# A nanobody against a PrpR N-terminal domain-containing protein

Target, from a Sinobaca species: MIVKIGILAPYRGLEHVVLDQAAQIDGIEIEVSVTREVDALRQAALLEERGVDVLVSRGLTAETIKGSVSVPLIEIEVSGFDILRTLLLVKGTKEQARVIGFPSVCSGVSEVSKLLAFSIPYTQVNTTAETERAVQAAWEAGTSLIIGDAVTMSFAEKFGLKGIMITSGKESVAQAIQQARQIGHVLLKKNRKRRPINR

Starting nanobody: EVQLVESGGGLVQPGGSLRLSCAASGGTSSLYIVGWFRQAPGKEREFVAAIAWSSGETAYADSVKGRFTISADNSKNTAYLQMNSLKPEDTAVYYCAKFGGSFTIDWGQGTLVTVSS

Backbone model:
């Protein structure tokens, strides 16, 4: 049995990691759409129409489609290692920097920055609208470097701010793809209606 | 509570090598990240290297890239730091730490590495 997995990647770099990790996993077919948050609903619908068994996405993109899709949605997490990697890039820059992200990202930043003996301010956001306001406020306050997800980076670019994106690495991506495969197998084994083009 | 025990420190000449070990005992076997940190007298603790336990992904401070290698042996519940081409500025107390999705950071007691003629 082959599980069809649709992946909404909010940035191109995530597509590369997904394709690399998926090549190491048997019993799956993947389709990746590099999708900005504003297009997420449309792209999720297209993937469902093409008969994917499971959707995989991340952050605000996943949040946007959560209530509108009929197949399971697996979220790619931002791990402590992803945050460690990101903060190592920021440490020592002398930039007036700020993290803008979900509560879980901000909690991870607090934990990891303690390990690095390094302090960085952060602003918690839960929605795209809150993210835009937070980036605008940071711009008005003279922040020179914004750290966050792809949505945060889009707004940083709009205001002409420098940005470092928190990316998901191999660990988080592999875990999400494995979870998607496992859930897809369960659904297919229950003899639920198969996609017409495959059976 | 997890107990972390470092070993392998000592006195070595510039250009020499040492291998540090970080063995875990007690507590849970759920591992997320194991890292090595160091603190020289009068300086702040600094990051050296880390390994994500489940994936094997590694990260290094710029000052040690190419000279130090972090690894893990799951069967021994032990992480290693291979330190080659040692320099006097590598002299410090080296600590291992374990952390992940919790707020708790478990630290070892430290092992002294001295690089001197």
């Amino acid at each position: 049995m082959i599980v069809k997995i649709g992946i909404l990647a909010p940035y191109r770099g995530l597509e590369h990691v997904v394709l690399d990790q998926a090549a190491q996993i048997d019993g799956i077919e993947i389709e990746v759409s590099v999708t900005r948050e504003v297009d997420a609903l449309r792209q999720a619908a297209l993937l469902e129409e093409r008969g994917v068994d499971v959707l995989v996405s991340r952050g605000l993109t996943a949040e946007t489609i959560k209530g509108s899709v009929s197949v399971p949605l697996i979220e790619i997490e931002v791990s402590g290692f992803d945050i460690l990697r990101t903060l190592l890039l920021v440490k020592g820059t002398k930039e007036q920097a700020r993290v803008i992200g979900f509560p879980s990202v901000c909690s991870g930043v607090s934990e990891v920055s303690k390990l690095l003996a390094f302090s960085i301010p952060y602003t918690q956001v839960n929605t795209t609208a809150e993210t835009e306001r937070a980036v605008q406020a940071a711009w008005e306050a003279g922040t020179s470097l914004i750290i966050g997800d792809a949505v945060t980076m889009s707004f940083a670019e709009k205001f002409g701010l420098k940005g470092i994106m928190i990316t998901s690495g191999k660990e988080s991506v592999a875990q999400a793809i494995q979870q998607a495969r496992q859930i897809g197998h369960v659904l297919l084994k229950k003899n639920r209606k198969r996609r017409p083009i495959n059976r | 509570e997890v107990q972390l025990v470092e070993s392998g420190g000592g006195l070595v000449q510039p250009g020499g090598s040492l291998r540090l070990s970080c063995a875990a005992s007690g507590g849970t076997s759920s591992l997320y990240i194991v890292g090595w940190f160091r603190q020289a007298p009068g300086k702040e603790r600094e990051f050296v290297a880390a390994i994500a336990w489940s994936s094997g992904e590694t990260a290094y401070a710029d000052s040690v890239k190419g000279r130090f290698t972090i690894s893990a042996d799951n069967s021994k519940n032990t992480a290693y730091l291979q330190m080659n081409s040692l320099k006097p500025e590598d002299t410090a107390v080296y600590y291992c730490a374990k952390f992940g999705g919790s707020f708790t950071i478990d630290w070892g007691q430290g092992t002294l590495v001295t690089v001197s003629s």

The site is mostly helical. It combines the target's Gly80 and hydrophobic Phe81, Ile83, Leu84, Leu88, Val112, Leu115 and Leu116 with polar residues such as Arg85, Glu111, Lys114, Lys170, Glu171 and Gln175. The nanobody's CDR2 loop initially meets target Phe81, Arg85 and Glu171, while CDR3 and the framework cover target Leu115.

All structures and binding effects here come from computation, not measurement. Numbering runs sequentially along each chain, without an antibody scheme. Every substitution is in the binder, and each round builds on and is compared with the current lead, the best design so far.

## The binder's CDR3 and CDR2 loops

Problem: What does p.Gly100Ser do in CDR3?

Solution: It is strongly disfavored by the calculation and is dropped. Binder Gly100 only grazes target Glu111, yet serine leaves no reliable binding arrangement. The loop may need glycine's small size or backbone freedom.

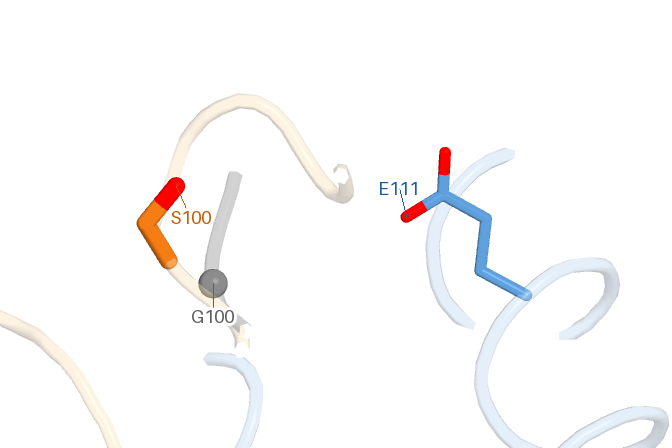
Close-up of p.Gly100Ser by target Glu111, with the old side chain gray, the new one orange and target residues blue. Only one of the repeated predictions is pictured each time, with dashes for its possible hydrogen bonds; some don't hold up in repeat predictions, and the text doesn't count them.

Problem: How does p.Ala50Ile/p.Ser54Asp fare in CDR2?

Solution: The pair badly underperforms in silico and is discarded. Binder Ala50 brushes target Phe81 and Leu84, and binder Ser54 hydrogen-bonds to target Glu171; the variant has no dependable placement. Isoleucine could crowd the surface or aspartate repel the glutamate, but neither is tested alone.

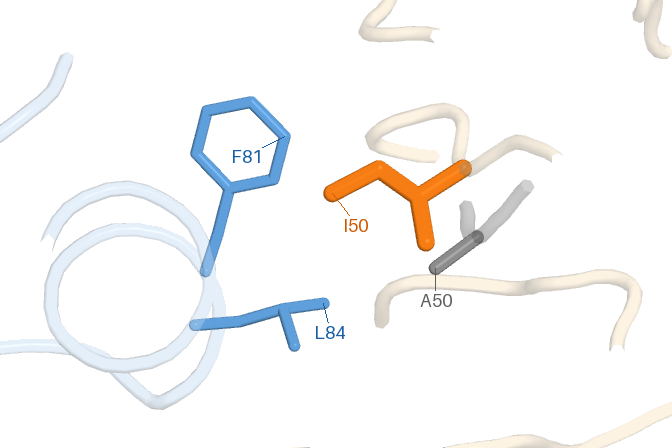
Close-up of p.Ala50Ile with target Phe81 and Leu84.

Problem: What follows from p.Phe99Leu in CDR3?

Solution: The modelled interaction gets stronger, and this becomes the current lead. Leucine keeps the phenylalanine's contact with target Leu115 and adds target Gly80, while binder Phe103 gains target Ile83. A smaller hydrophobic side chain may let the loop settle more closely.

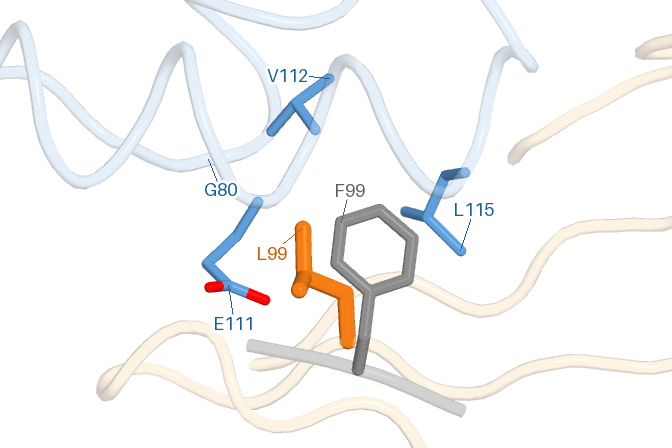
Close-up of p.Phe99Leu with target Gly80, Glu111, Val112 and Leu115.

## Around the target's Phe81

Problem: How does CDR2 respond to p.Ala52Val?

Solution: The change is predicted to be very damaging, so alanine stays. Binder Ala52 rests against target Phe81, but with valine the complex cannot be placed with confidence. Branching next to the backbone may be hard to fit here.

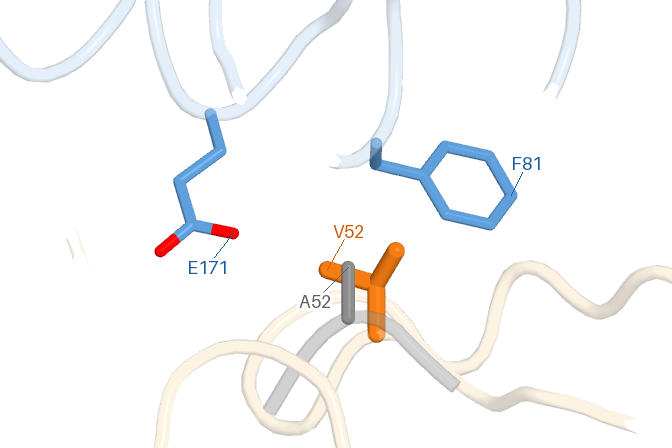
Close-up of p.Ala52Val with target Phe81 and Glu171.

Problem: What about p.Ala52Gln/p.Ser55His in the same loop?

Solution: The pair is predicted to be tolerated, without advantage, and is not kept. Glutamine retains target Phe81 and hydrogen-bonds to target Glu171. Histidine touches Glu171, as serine does, and also target Lys170. Position 52 can apparently hold a longer side chain, though the added contacts bring no net gain.

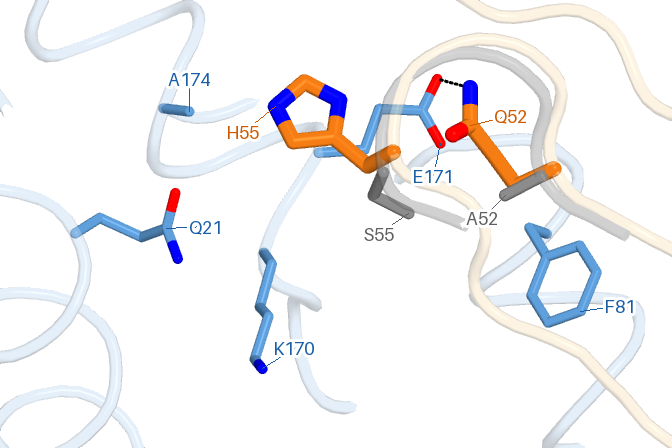
Close-up of p.Ala52Gln/p.Ser55His with target Phe81, Lys170 and Glu171.

Problem: What is the effect of p.Ala50Met/p.Leu99Trp, spanning CDR2 and CDR3?

Solution: This variant is far inferior by the score and is set aside. Binder Ala50 lies lightly against target Phe81 and Leu84, and binder Leu99 rests on target Gly80 and Leu115. Enlarging both leaves no credible complex, perhaps through crowding at either position.

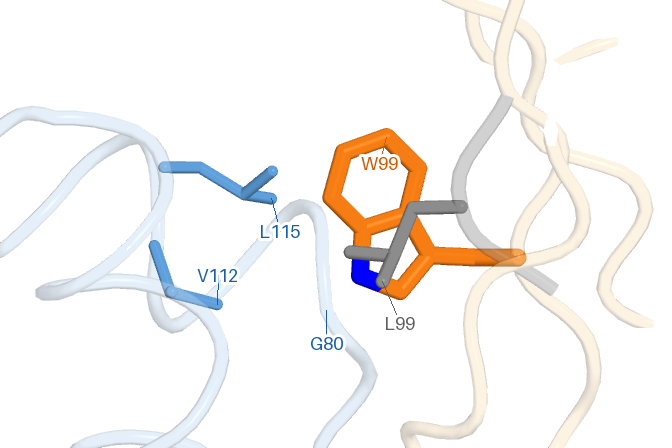
Close-up of p.Leu99Trp with target Gly80, Val112 and Leu115.

## Across the binder's three loops

Problem: Where does p.Phe103Ile in CDR3 lead?

Solution: The modelled interaction gets much weaker, and phenylalanine stays. Its ring spans target Gly80, Ile83, Gly108 and Glu111, whereas isoleucine keeps only Glu111. Binder Ser55 gains target Lys170, apparently to little benefit. A broad, flat ring probably suits the surface left open by the glycines.

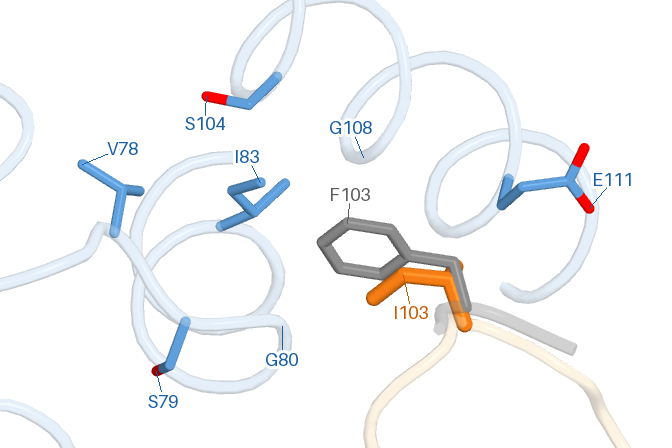
Close-up of p.Phe103Ile with target Gly80, Ile83, Gly108 and Glu111.

Problem: What does p.Leu31Phe do in CDR1?

Solution: The calculation is indifferent, and the current lead stands. Both side chains touch target Glu171 and Gln175, polar partners that probably offer a ring little. Binder Ala59 loses target Phe81, and binder Phe103 loses target Gly80 and Ile83, so the unchanged result is not obvious from the contacts.

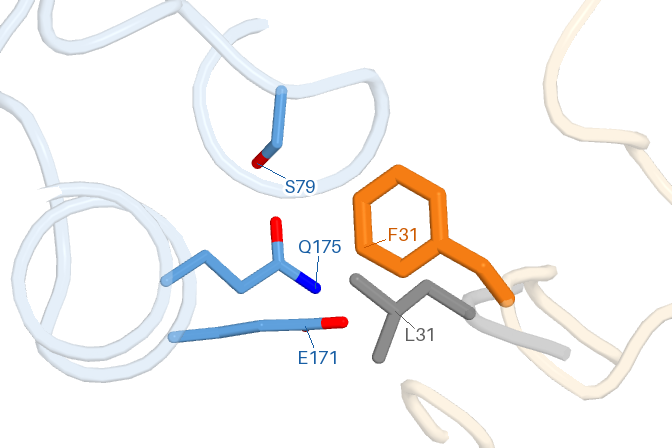
Close-up of p.Leu31Phe with target Ser79, Glu171 and Gln175.

Problem: How does p.Ser55Val/p.Ile105Met, in CDR2 and CDR3, compare?

Solution: It is heavily disfavored by the calculation and goes no further. Binder Ser55 meets target Glu171 and binder Ile105 meets target Leu115, but the variant's position is uncertain. Valine may suit the charged neighbor poorly, or methionine may fit the leucine less well.

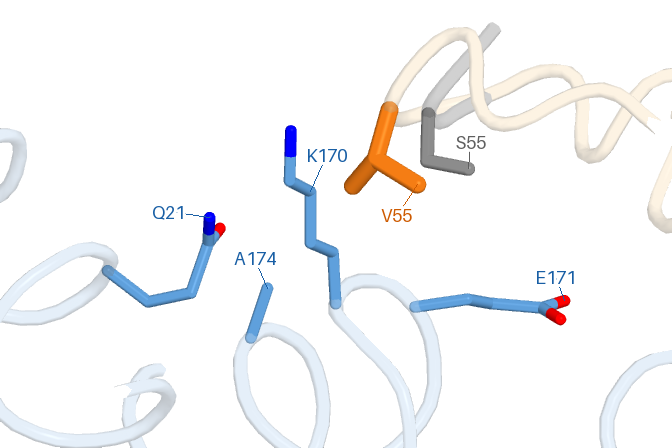
Close-up of p.Ser55Val with target Gln21, Lys170, Glu171 and Ala174.

Problem: What comes of p.Ile51Val/p.Leu99Thr in those same loops?

Solution: The pair underperforms in silico by a wide margin and is dropped. Binder Ile51 only skims target Phe81, while binder Leu99 covers target Gly80 and Leu115. No trustworthy arrangement remains. Short, polar threonine is a plausible cause, though valine may contribute.

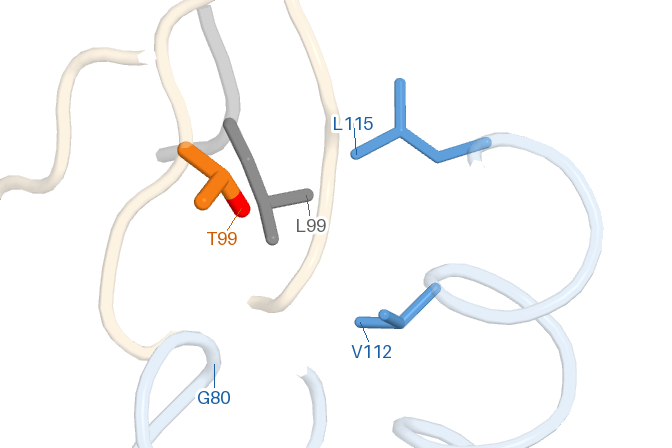
Close-up of p.Leu99Thr with target Gly80, Val112 and Leu115.

## CDR2 over the target's Phe81

Problem: What happens with p.Ala52Phe?

Solution: It is predicted to be severely damaging and is rejected. Alanine's contact with target Phe81 gives way to a complex with no reliable geometry. Like valine, the rigid ring may be too wide near the backbone, where glutamine is slender and flexible.

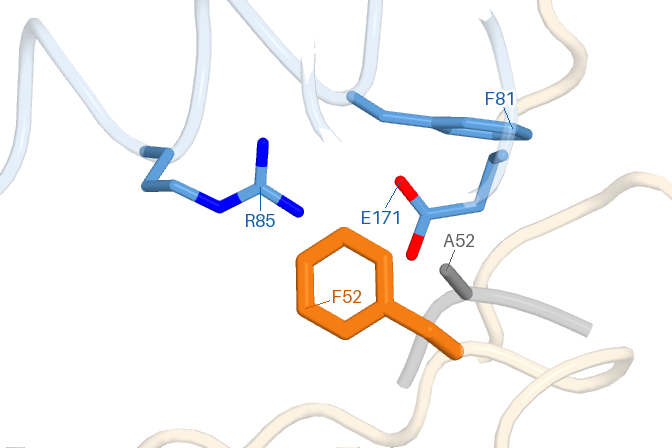
Close-up of p.Ala52Phe with target Phe81, Arg85 and Glu171.

Problem: What happens with p.Ala52Glu/p.Ala59Leu?

Solution: The pair outperforms the current lead in silico and replaces it. Both binder alanines touch target Phe81. Glutamate keeps that contact and reaches target Glu171, while leucine extends from Phe81 to target Leu84, Arg85 and Leu88. Better hydrophobic coverage is an appealing explanation, especially as the glutamates share a charge, but neither substitution is isolated.

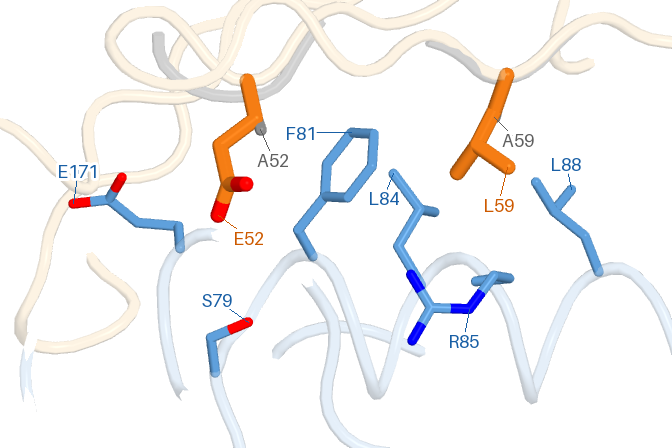
Close-up of p.Ala52Glu/p.Ala59Leu with target Phe81, Leu84, Arg85, Leu88 and Glu171.

## Facing the target's Glu111, Gln175 and Glu171

Problem: How does CDR3 take p.Phe103Val?

Solution: The variant is inferior by the score, so phenylalanine remains. Valine gives up target Gly80, Ile83 and Gly108 and scarcely reaches target Glu111. As with isoleucine, a branched aliphatic side chain seems unable to cover the ring's footprint.

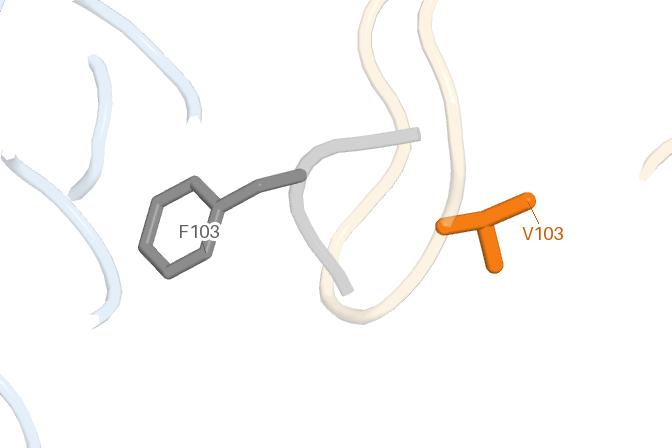
Close-up of p.Phe103Val, with the old binder overlaid on the new pose and no target residue drawn.

Problem: What does p.Ser30Asn mean for CDR1?

Solution: The modelled interaction stays about as strong, and serine is retained. Binder Ser30 has only a glancing contact with target Gln175, and asparagine has no lasting partner. The position appears peripheral.

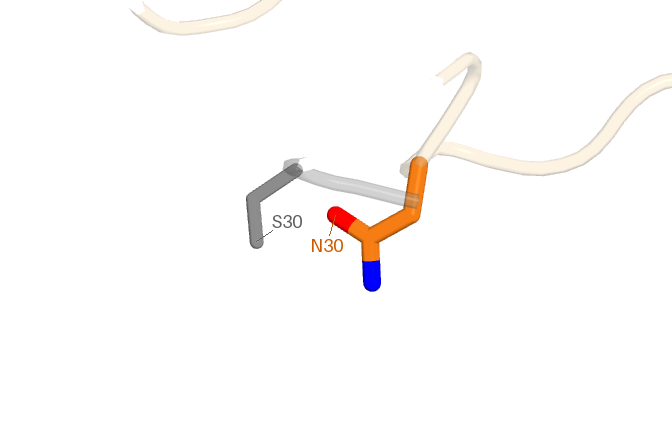
Close-up of p.Ser30Asn, with the old binder overlaid on the new pose and no target residue drawn.

Problem: How does p.Ser54Arg play out in CDR2?

Solution: It is predicted to be advantageous and joins the current lead. Serine's hydrogen bond to target Glu171 becomes a salt bridge, with arginine also lying along that residue. Binder Glu57 gains a hydrogen bond to the backbone of target Lys170. The positive charge may also ease repulsion between binder Glu52 and target Glu171.

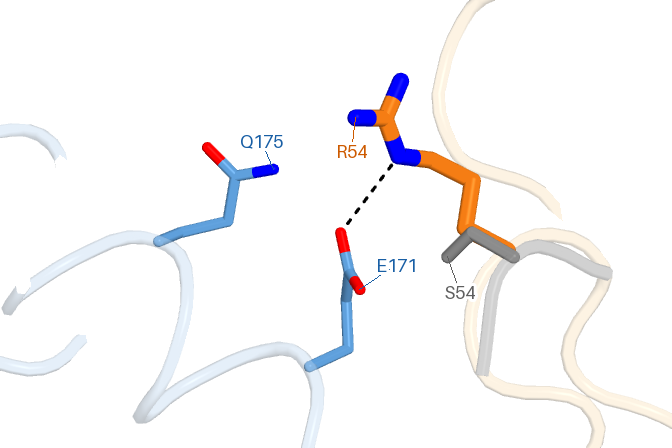
Close-up of p.Ser54Arg with target Glu171 and Gln175.

## Binder positions 99 and 31

Problem: What results from p.Leu99Pro in CDR3?

Solution: The modelled interaction becomes far weaker, and leucine stays. The nanobody shifts, with position 99 leaving target Gly80, Val112 and Leu115 for Phe81 and Glu171. Binder Tyr32 picks up target Gln21, Lys170 and Glu171, but binder Ile33 loses target Gly80, binder Glu52 loses target Phe81, and binder Arg45 loses its hydrogen bond to the target Lys114 backbone. Proline probably both removes a hydrophobic anchor and reshapes the loop.

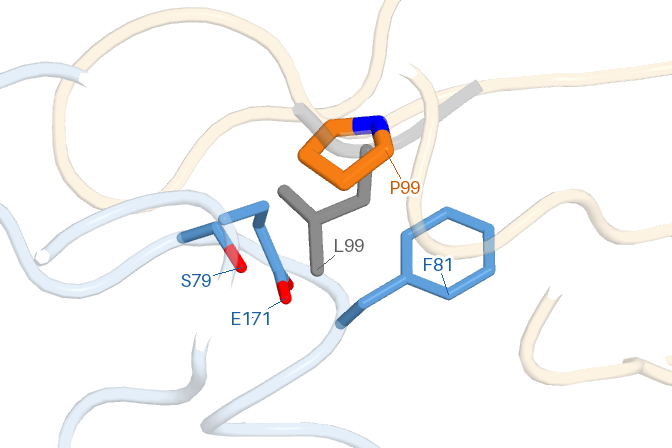
Close-up of p.Leu99Pro with target Ser79, Phe81 and Glu171, the old binder overlaid on the new pose.

Problem: What does p.Leu31Lys bring to CDR1?

Solution: It is level with the current lead by the score and is not adopted. Leucine's contact with target Glu171 is traded for a salt bridge to target Glu77. At this probably exposed edge, water may compete away much of a charge pair's benefit.

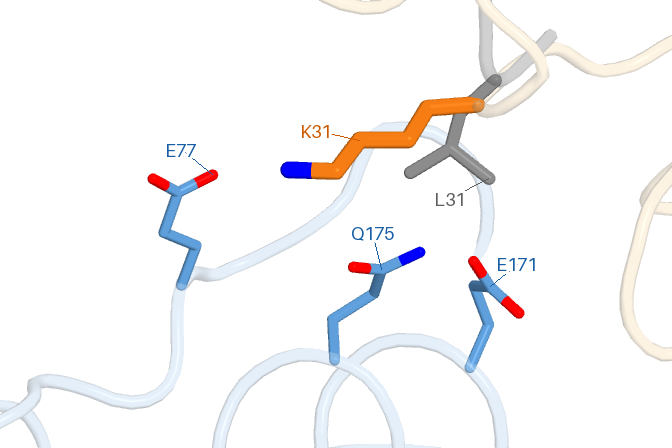
Close-up of p.Leu31Lys with target Glu77, Glu171 and Gln175.

Problem: How does p.Leu31Gln compare?

Solution: The calculation shows no real preference, so leucine remains. Glutamine loses target Glu171 and finds no stable replacement, while binder Arg45 gains a hydrogen bond to the target Leu115 backbone. Position 31 seems to contribute little.

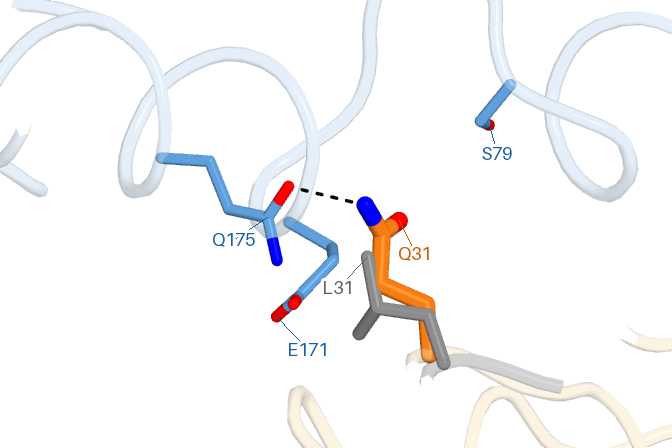
Close-up of p.Leu31Gln with target Ser79, Glu171 and Gln175.

## The whole interface

The best design carries p.Ala52Glu/p.Ser54Arg/p.Ala59Leu/p.Phe99Leu. It is far superior to the start by the score, and its interface is predicted with confidence.

Final nanobody: EVQLVESGGGLVQPGGSLRLSCAASGGTSSLYIVGWFRQAPGKEREFVAAIEWRSGETLYADSVKGRFTISADNSKNTAYLQMNSLKPEDTAVYYCAKLGGSFTIDWGQGTLVTVSS

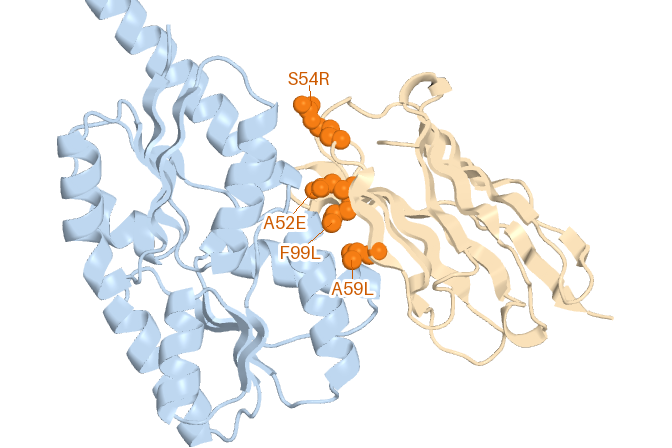
The final complex, target pale blue and binder pale orange, with side chains that differ from the start as orange spheres.

The predictions favor hydrophobic coverage of this target's helices. In CDR3, that means leucine at binder position 99 against target Gly80, Val112 and Leu115, and a phenylalanine ring at 103 across target Gly80, Ile83, Gly108 and Glu111. Binder Phe37, Ile105 and Trp107 also meet target Leu115, binder Ile33 meets target Gly80 and Phe81, and binder Phe47 meets target Leu88 and Leu116, though none of these is varied alone.

In CDR2, the calculation favors positively charged arginine at 54 facing target Glu171. It also favors, as a pair, leucine at 59 over target Phe81, Leu84, Arg85 and Leu88 and slender glutamate at 52. Binder positions 30 and 31 appear permissive.

The predictions argue against valine or phenylalanine at binder position 52, proline at 99, serine in place of Gly100, and isoleucine or valine in place of Phe103. Isoleucine or methionine at 50, valine at 51 or 55, aspartate at 54, tryptophan or threonine at 99 and methionine at 105 also call for caution, although each is disfavored only as part of a pair.